Scientist: This site on a bacterial MmcQ/YjbR family DNA-binding protein mixes aromatic and aliphatic side chains with charges of both signs. How can a nanobody cover the greasy parts without leaving a charge buried and unpaired?

The target is: MDIAELREYCLAKKGTTEDYPFDETTLCLRVGGKIFAITDIVKLPFTVNLKCDPERAIELRERYSNIIPGYHMNKKLWNTVEPGGEVDDTLMRQLIDHSYELIFASLKKKQRDEILGN

The starting nanobody, numbered sequentially rather than by an antibody scheme, is: QVQLVESGGGLVQAGGSLRLSCAASGYTVSIMPAGWYRQAPGKERELVAGISVDDGRTYYADSVKGRFTISRDNAKNTVYLQMNSLKPEDTAVYYCAALLMEYADDIYWGQGTQVTVSS

This is the structural model for those sequences.
């Protein structure tokens, strides 16, 4: 999964917005104003920071060498993920979905209802 | 709740200089990455300068290039905006914005500091 595919997958989720809050290269993907994915669109290798349940994050880091504690983020709650190898597109989509769901669940009920169209 | 605190604003004559500072209130947190925004009366808030943590990359809006310099002092965990050759059109409320390592699901904003440039 490359940056264009990640961006497209994230933007297809309900209520997703994107912005570059600090420069021309730090892309933030948000739901309800909260970040669920953050990446640098020009930095190599390509990585994305995704929120993760703390116990699952530890398990993922033990299993996959290209999943590490979140770079410049809360290391208990965020992973830095480099797509490729055993971290295939199926796993990438699962990790993105997990991050989105965690952030979406943290929103107030009114925000969640508005995003869902209720 | 952690808040960013700006300081260094004020009244200055055109051609003058000011240095703004931004630090996190009440906690020792890393500011990562950070930027300075400004909002003039009747205008939208705009990003004027940004700084990356990773490689010290900086961003400047065209209207401030060559006049403003963003910097960070990691030992003090403080971000600065040096504003030189100030113009009346630089008059605005200046806001610091940053990701804080411990609260990485949102961008934190300061309350703002007024910069007024008289001709």
């Amino acid at each position: 999964m490359d940056i264009a595919e990640l961006r497209e997958y994230c933007l297809a989720k309900k209520g997703t917005t994107e912005d570059y809050p600090f420069d021309e290269t730090t892309l933030c993907l948000r739901v309800g104003g909260k970040i669920f994915a953050i990446t640098d669109i020009v930095k190599l290798p390509f990585t994305v920071n995704l929120k993760c349940d703390p116990e699952r994050a530890i398990e993922l880091r033990e299993r996959y060498s290209n999943i590490i504690p979140g770079y410049h983020m809360n290391k208990k709650l965020w992973n830095t993920v480099e797509p490729g190898g055993e971290v295939d597109d199926t796993l990438m989509r699962q990790l993105i979905d997990h991050s989105y769901e965690l952030i979406f669940a943290s929103l107030k009920k009114k925000q969640r209802d508005e995003i869902l169209g209720n | 709740q952690v808040q960013l605190v700006e300081s260094g604003g004020g009244l200055v004559q055109a051609g003058g200089s000011l240095r703004l500072s931004c630090a996190a209130s009440g906690y020792t947190v890393s500011i990562m990455p950070a930027g300075w925004y400004r909002q003039a009366p009747g205008k939208e808030r705009e990003l004027v300068a940004g700084i990356s943590v990773d490689d010290g990359r900086t961003y400047y809006a065209d209207s401030v290039k060559g006049r403003f310099t963003i910097s960070r002092d990691n030992a003090k965990n403080t971000v600065y905006l040096q504003m030189n050759s100030l113009k009346p059109e630089d008059t605005a409320v200046y806001y610091c914005a940053a990701l804080l390592m411990e609260y990485a699901d949102d961008i934190y904003w300061g309350q703002g500091t007024q910069v007024t440039v008289s001709s």

Colleague: Every structure and effect on binding here is a model's presumably sensible guess, and none is a measurement. At the start, binder P33, L47, L99 and I107 surround target F22. CDR2 meets the target's acidic D23, E24 and D40, while CDR3 reaches its K34, K51 and W78.

Scientist: The first design combines A34M and Y59R. In CDR1, A34 grazes target F22, and in CDR2, Y59 lies against target D23 and E24.

Colleague: The pair is predicted to improve binding and becomes the current lead. R59 keeps those contacts and adds hydrogen bonds to the backbone of target Y20 and D23, while M34 still only grazes F22. A cationic hydrogen-bond donor plausibly suits this acidic loop, though neither change is isolated.

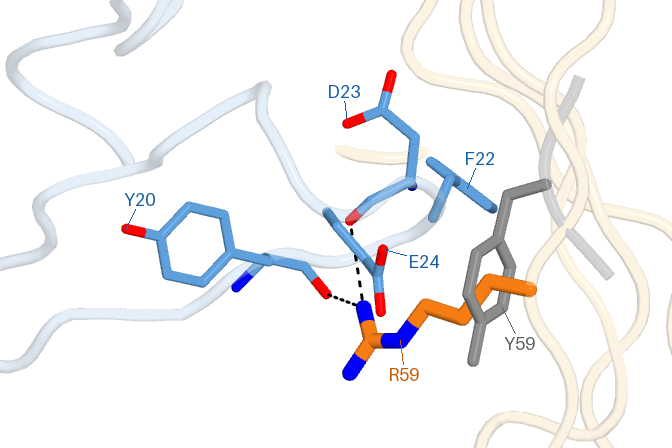
Y59R beside target Y20, F22, D23 and E24, with the old side chain gray, the new one orange and the target blue. The close-ups each come from a single predicted structure, whose polar contacts are dashed; a bond that most other predictions lack is treated as absent in the text.

Scientist: What about I31L with D105S? I31 in CDR1 rests on target H72. D105 in CDR3 forms a salt bridge with target K51 and a hydrogen bond with W78.

Colleague: That is a predicted loss. L31 still meets H72, but S105 trades both interactions for packing and a backbone hydrogen bond with target I35. Serine may be too short for the site, or the leucine may contribute to the loss.

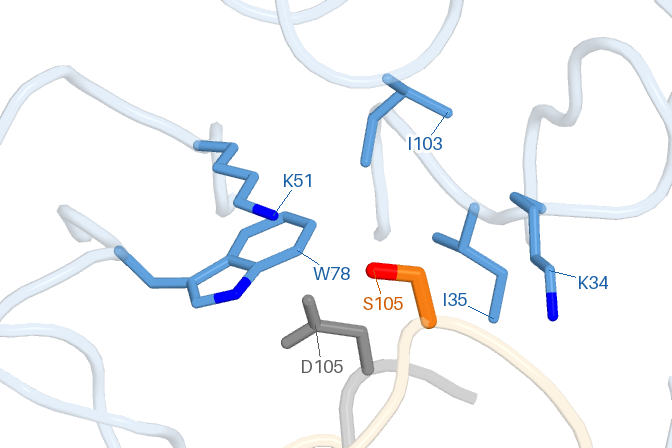
D105S with target K34, I35, K51, W78 and I103.

Scientist: Take I31L with M34T and D106R. Beyond the H72 and F22 contacts of the first two positions, D106 in CDR3 pairs with target R30 and touches I35.

Colleague: These are predicted to impair binding severely, and no reliable pose emerges. Reversing the charge beside target R30 and K34 could cause repulsion, but three changes share the result.

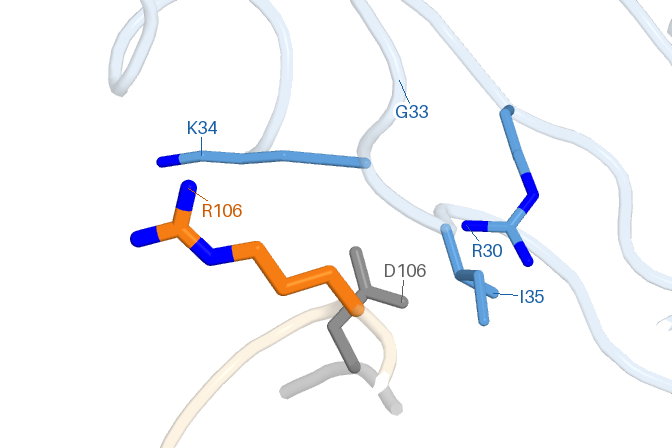
D106R with target R30, G33, K34 and I35.

Scientist: And G50Y with L99R? G50 in CDR2 is at the edge of target F22, while L99 in CDR3 sits against F22 and C28.

Colleague: A large predicted loss, with the binder's placement uncertain. Tyrosine may not fit where glycine sits, and arginine would bring charge into a hydrophobic contact.

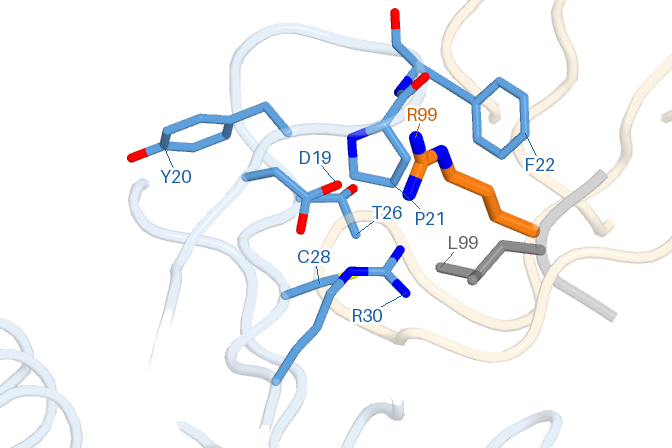
L99R laid onto the earlier pose, near target P21, F22, C28 and R30.

Scientist: Suppose R59Y accompanies L99M. That involves R59's hydrogen bonds to the target backbone and L99's contacts with F22 and C28.

Colleague: The combination is predicted to be damaging. M99 meets target P21, F22 and I35, and Y59 keeps its packing without the hydrogen bonds. This supports a role for R59, although methionine could also cost something.

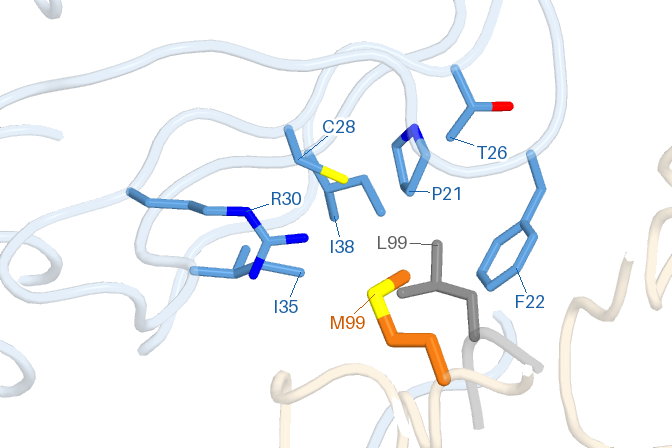
L99M near target P21, F22, C28 and I35.

Scientist: How do A98G and D105N fare? A98 in CDR3 brushes target F22, and D105 holds target K51 and W78.

Colleague: They are predicted to be tolerated, with no clear difference, so the current lead stays. G98 still brushes F22. N105 loses the salt bridge but touches target I103 and makes a backbone hydrogen bond with I35. The K51 pairing therefore seems dispensable when other contacts replace it.

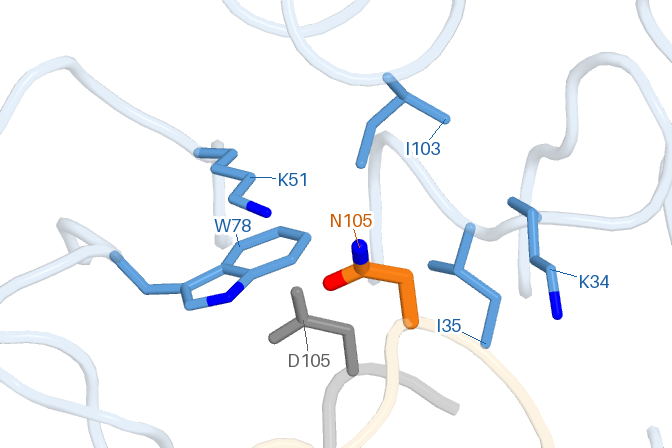
D105N with target K34, I35, K51, W78 and I103.

Scientist: Consider M34Y, V53K and L99W. M34 skims target F22, V53 in CDR2 has no lasting contact, and L99 meets F22 and C28.

Colleague: They are predicted to impair binding greatly, and the model cannot settle on a pose. Two large rings may overcrowd the space around F22, though the lysine's part is unknown.

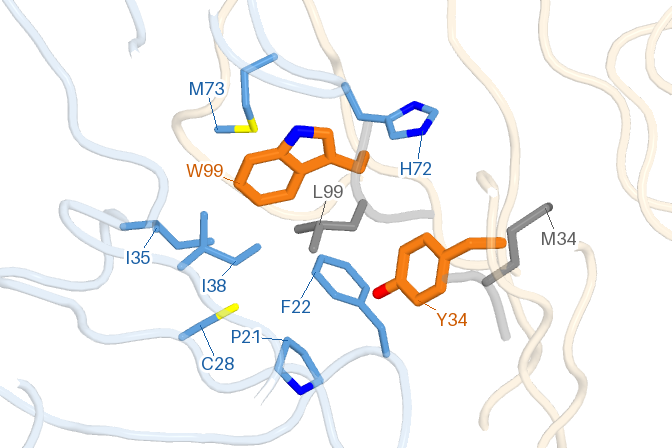
L99W and M34Y near target P21, F22, C28, I35 and I38.

Scientist: What if M34Y comes with V53R and D54Y instead? The additional position, D54 in CDR2, forms a salt bridge with target K43.

Colleague: This is predicted to be very damaging. Y54 lies against target D40, K43 and Y71, while R53 and Y34 make only glancing contacts. The salt bridge disappears, as does binder M101's backbone bond to target N74. The added bulk may shift the binder.

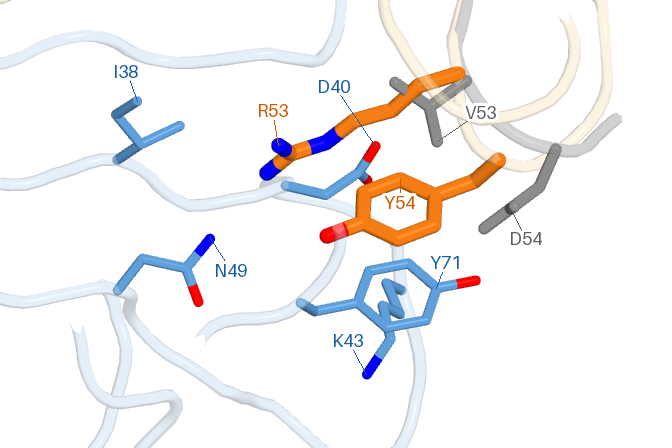
D54Y and V53R, with the old binder laid onto the new pose, near target D40, K43 and Y71.

Scientist: Now P33V with D106Q. P33 in CDR1 nestles against target F22 and T26, and D106 pairs with target R30.

Colleague: The predicted loss is large, with no trustworthy pose. Removing proline could loosen CDR1, and glutamine cannot form a salt bridge. Either might be responsible.

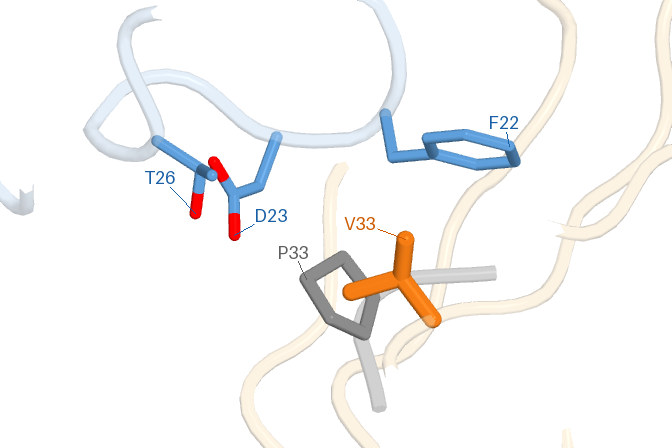
P33V with target F22, D23 and T26.

Scientist: How about Y27S, S52R and R57H? Y27 in CDR1 has no stable contact. In CDR2, S52 touches target D23 and R57 hydrogen-bonds to T25.

Colleague: Together they are predicted to impair binding. R52 keeps D23, bonds to T25 and forms a salt bridge with target D40, but H57 only brushes E24 and S27 stays clear. Binder M101 also loses its bond to target N74. The new salt bridge apparently does not offset the losses.

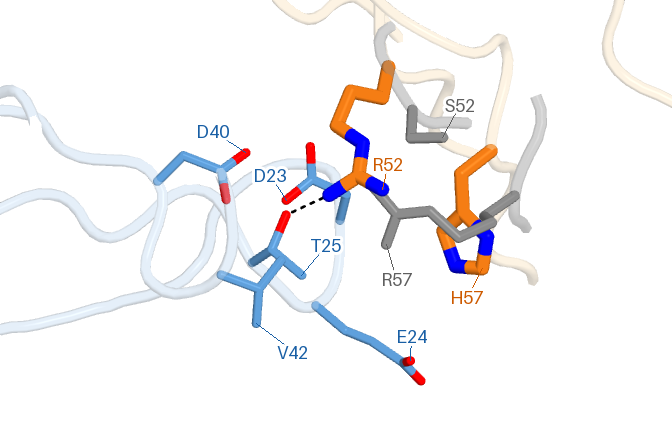
S52R and R57H near target D23, E24, T25 and D40.

Scientist: And M34V with R57Y, changing a light contact with target F22 and the hydrogen bond to T25?

Colleague: A large predicted loss. V34 still skims F22, Y57 finds no steady partner, and M101's bond to target N74 is lost again. Both replacements of R57 drop its T25 bond, suggesting that arginine's reach helps, although neither comes alone.

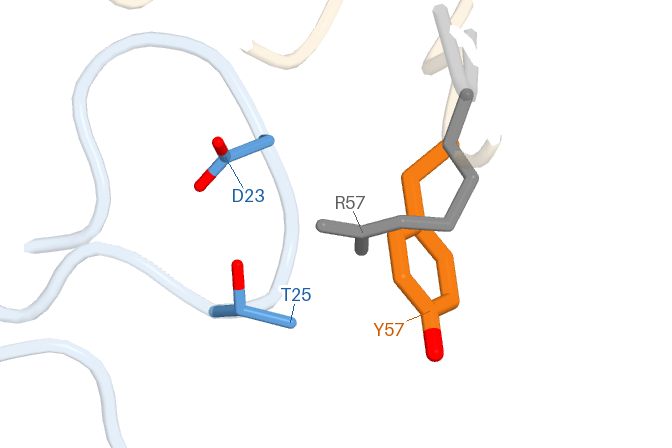
R57Y with target D23 and T25.

Scientist: What happens with I31V and P33G? I31 covers target H72, and P33 contacts F22 and T26.

Colleague: Shrinking both is predicted to be damaging. V31 loses H72 and G33 scarcely reaches F22. Binder S30 and M32 pick up contacts, but probably too little to make up for lost packing and a more flexible loop.

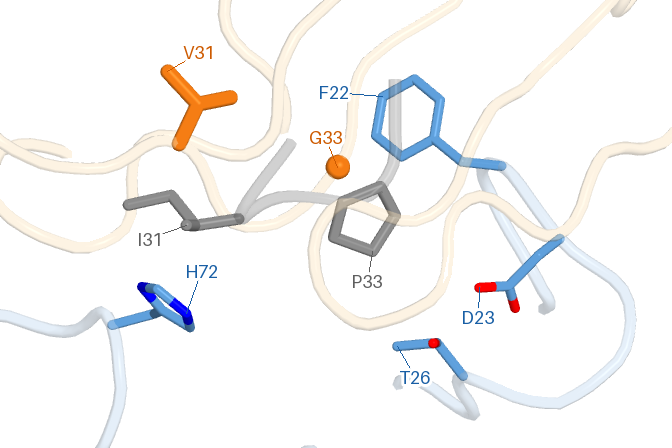
P33G and I31V with target F22, D23, T26 and H72.

Scientist: Then L99I with A104P, both in CDR3? L99 touches target F22 and C28, while A104 has no persistent contact.

Colleague: This is predicted to be advantageous and becomes the current lead. I99 meets target P21, F22 and I38, and binder S52 gains a hydrogen bond to target D23, although M101's bond to N74 goes. P104 has no steady partner. Isoleucine may fit the hydrophobic patch better, or proline may stiffen the loop.

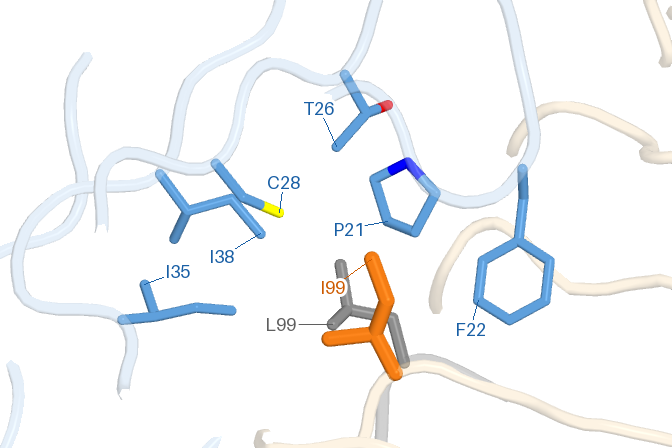
L99I near target P21, F22, C28 and I38.

Scientist: From there, take L100D, M101P and D105E in CDR3. L100 has no regular contact, M101 lies against target I35, I38, M73 and W78, and D105 has a backbone hydrogen bond with target R30.

Colleague: A predicted gain, so all three enter the current lead. E105 pairs with target K51, touches I103 and bonds backbone to backbone with I35. P101 gives up methionine's packing but restores the backbone bond to target N74, and P104 now reaches M73. D100 has no steady partner. Glutamate's length and a more rigid loop may both help.

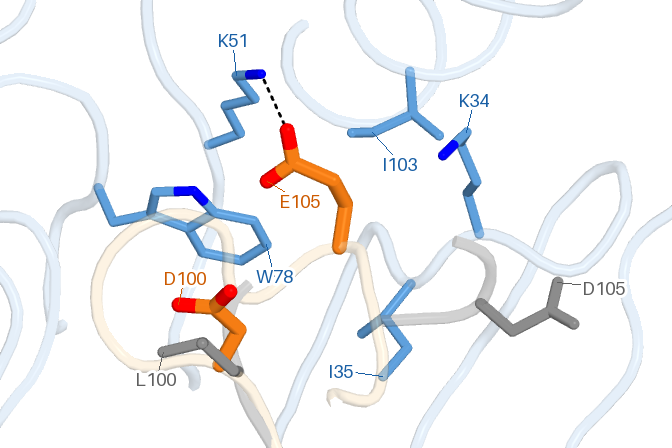
D105E and L100D, with the old binder laid onto the new pose, near target I35, K51 and I103.

Scientist: What of M34R and D54T? M34 grazes target F22, and D54 now only just reaches target K43.

Colleague: They are predicted to impair binding sharply. R34 packs against F22 and forms a salt bridge with target D23, while T54 brushes H72. However, binder I31, M32 and P33 lose packing on target H72, M73 and F22, respectively. Accommodating arginine may displace CDR1.

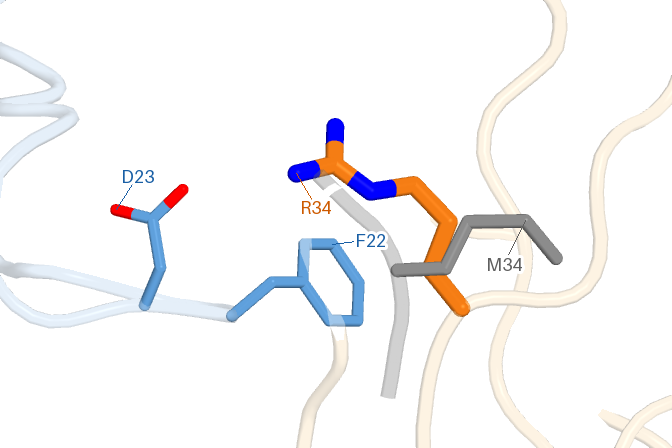
M34R with target F22 and D23.

Scientist: Consider G50R, A98V and I107L. G50 and A98 border target F22, and I107 in CDR3 presses against it.

Colleague: The set is predicted to be highly damaging, and no dependable pose results. Enlarging two small residues and reshaping a third may leave too little room for F22.

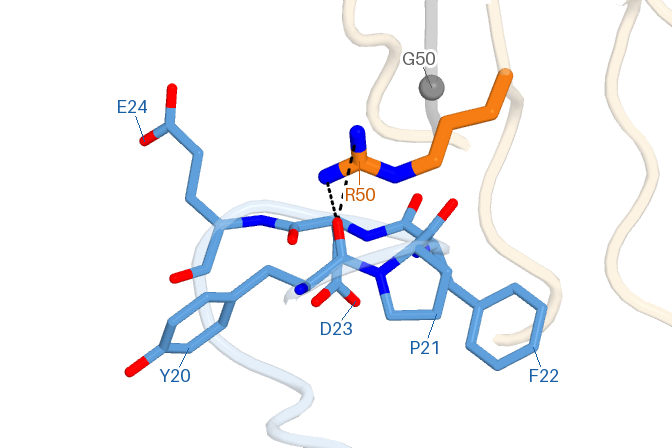
G50R with target Y20, P21, F22, D23 and E24.

Scientist: And G50Y with P104M? G50 borders target F22, while P104 now rests on target M73 and W78.

Colleague: That brings a large predicted loss, again without a reliable pose. Every design that enlarges G50 behaves this way, which points to crowding, though losing the proline could also matter.

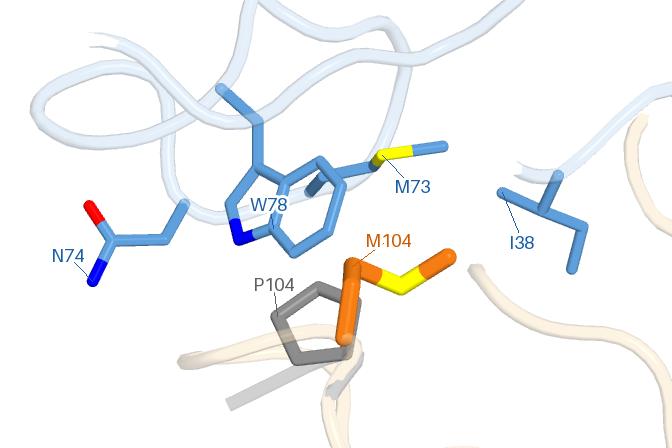
P104M with target I38, M73, N74 and W78.

Scientist: What about I31S and S52K? I31 packs against target H72 and makes a backbone hydrogen bond with it, and S52 touches target D23.

Colleague: They are predicted to be tolerated, with essentially no change, so the current lead stands. S31 still touches H72 but loses the hydrogen bond. K52 keeps D23, bonds to target T25 and pairs with D40, yet binder D54 now sits near that same acid. Gains and costs may cancel.

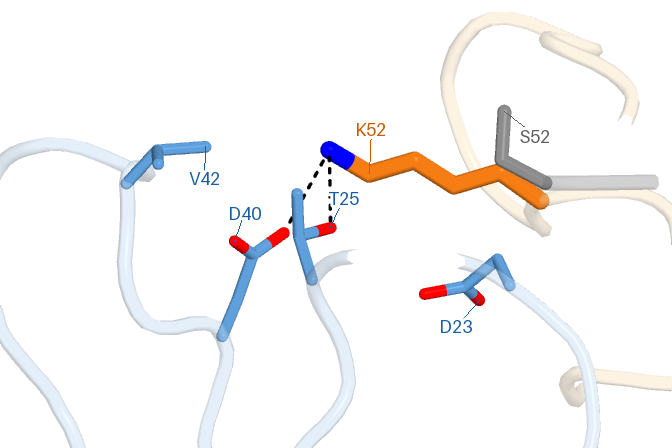
S52K with target D23, T25, D40 and V42.

Scientist: Which design is best overall?

Colleague: The one carrying A34M, Y59R, L99I, L100D, M101P, A104P and D105E. It has a confidently modelled interface and a large predicted gain in binding over the start.

Its sequence is: QVQLVESGGGLVQAGGSLRLSCAASGYTVSIMPMGWYRQAPGKERELVAGISVDDGRTRYADSVKGRFTISRDNAKNTVYLQMNSLKPEDTAVYYCAAIDPEYPEDIYWGQGTQVTVSS

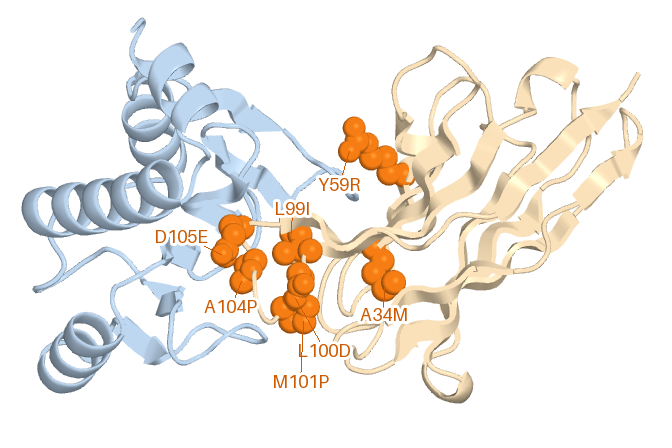
The final complex, with the target pale blue, the binder pale orange and the side chains that differ from the start as orange spheres.

Scientist: So what does this target want from a binder?

Colleague: The predictions favor a close, uncharged fit around target F22, supplied by binder P33, framework Y37, A97 and I107, with glycine at 50 and the aliphatic I99 against target I38. The target's acidic loop suits long, basic hydrogen-bond donors at binder positions 57 and 59.

In CDR3, they favor prolines at 101 and 104, providing a backbone bond to target N74 and packing on M73 and W78. Acids at binder 105 and 106 complement target K51 and K34, although asparagine is tolerated at 105 in an earlier lead.

Since the changes come in groups, these preferences are inferences. The predictions argue against bulky or charged residues at binder 34, 50 and 99, replacing P33 or R57, and removing the acid at 106. They also disfavor a new salt bridge that comes at the cost of packing around target F22.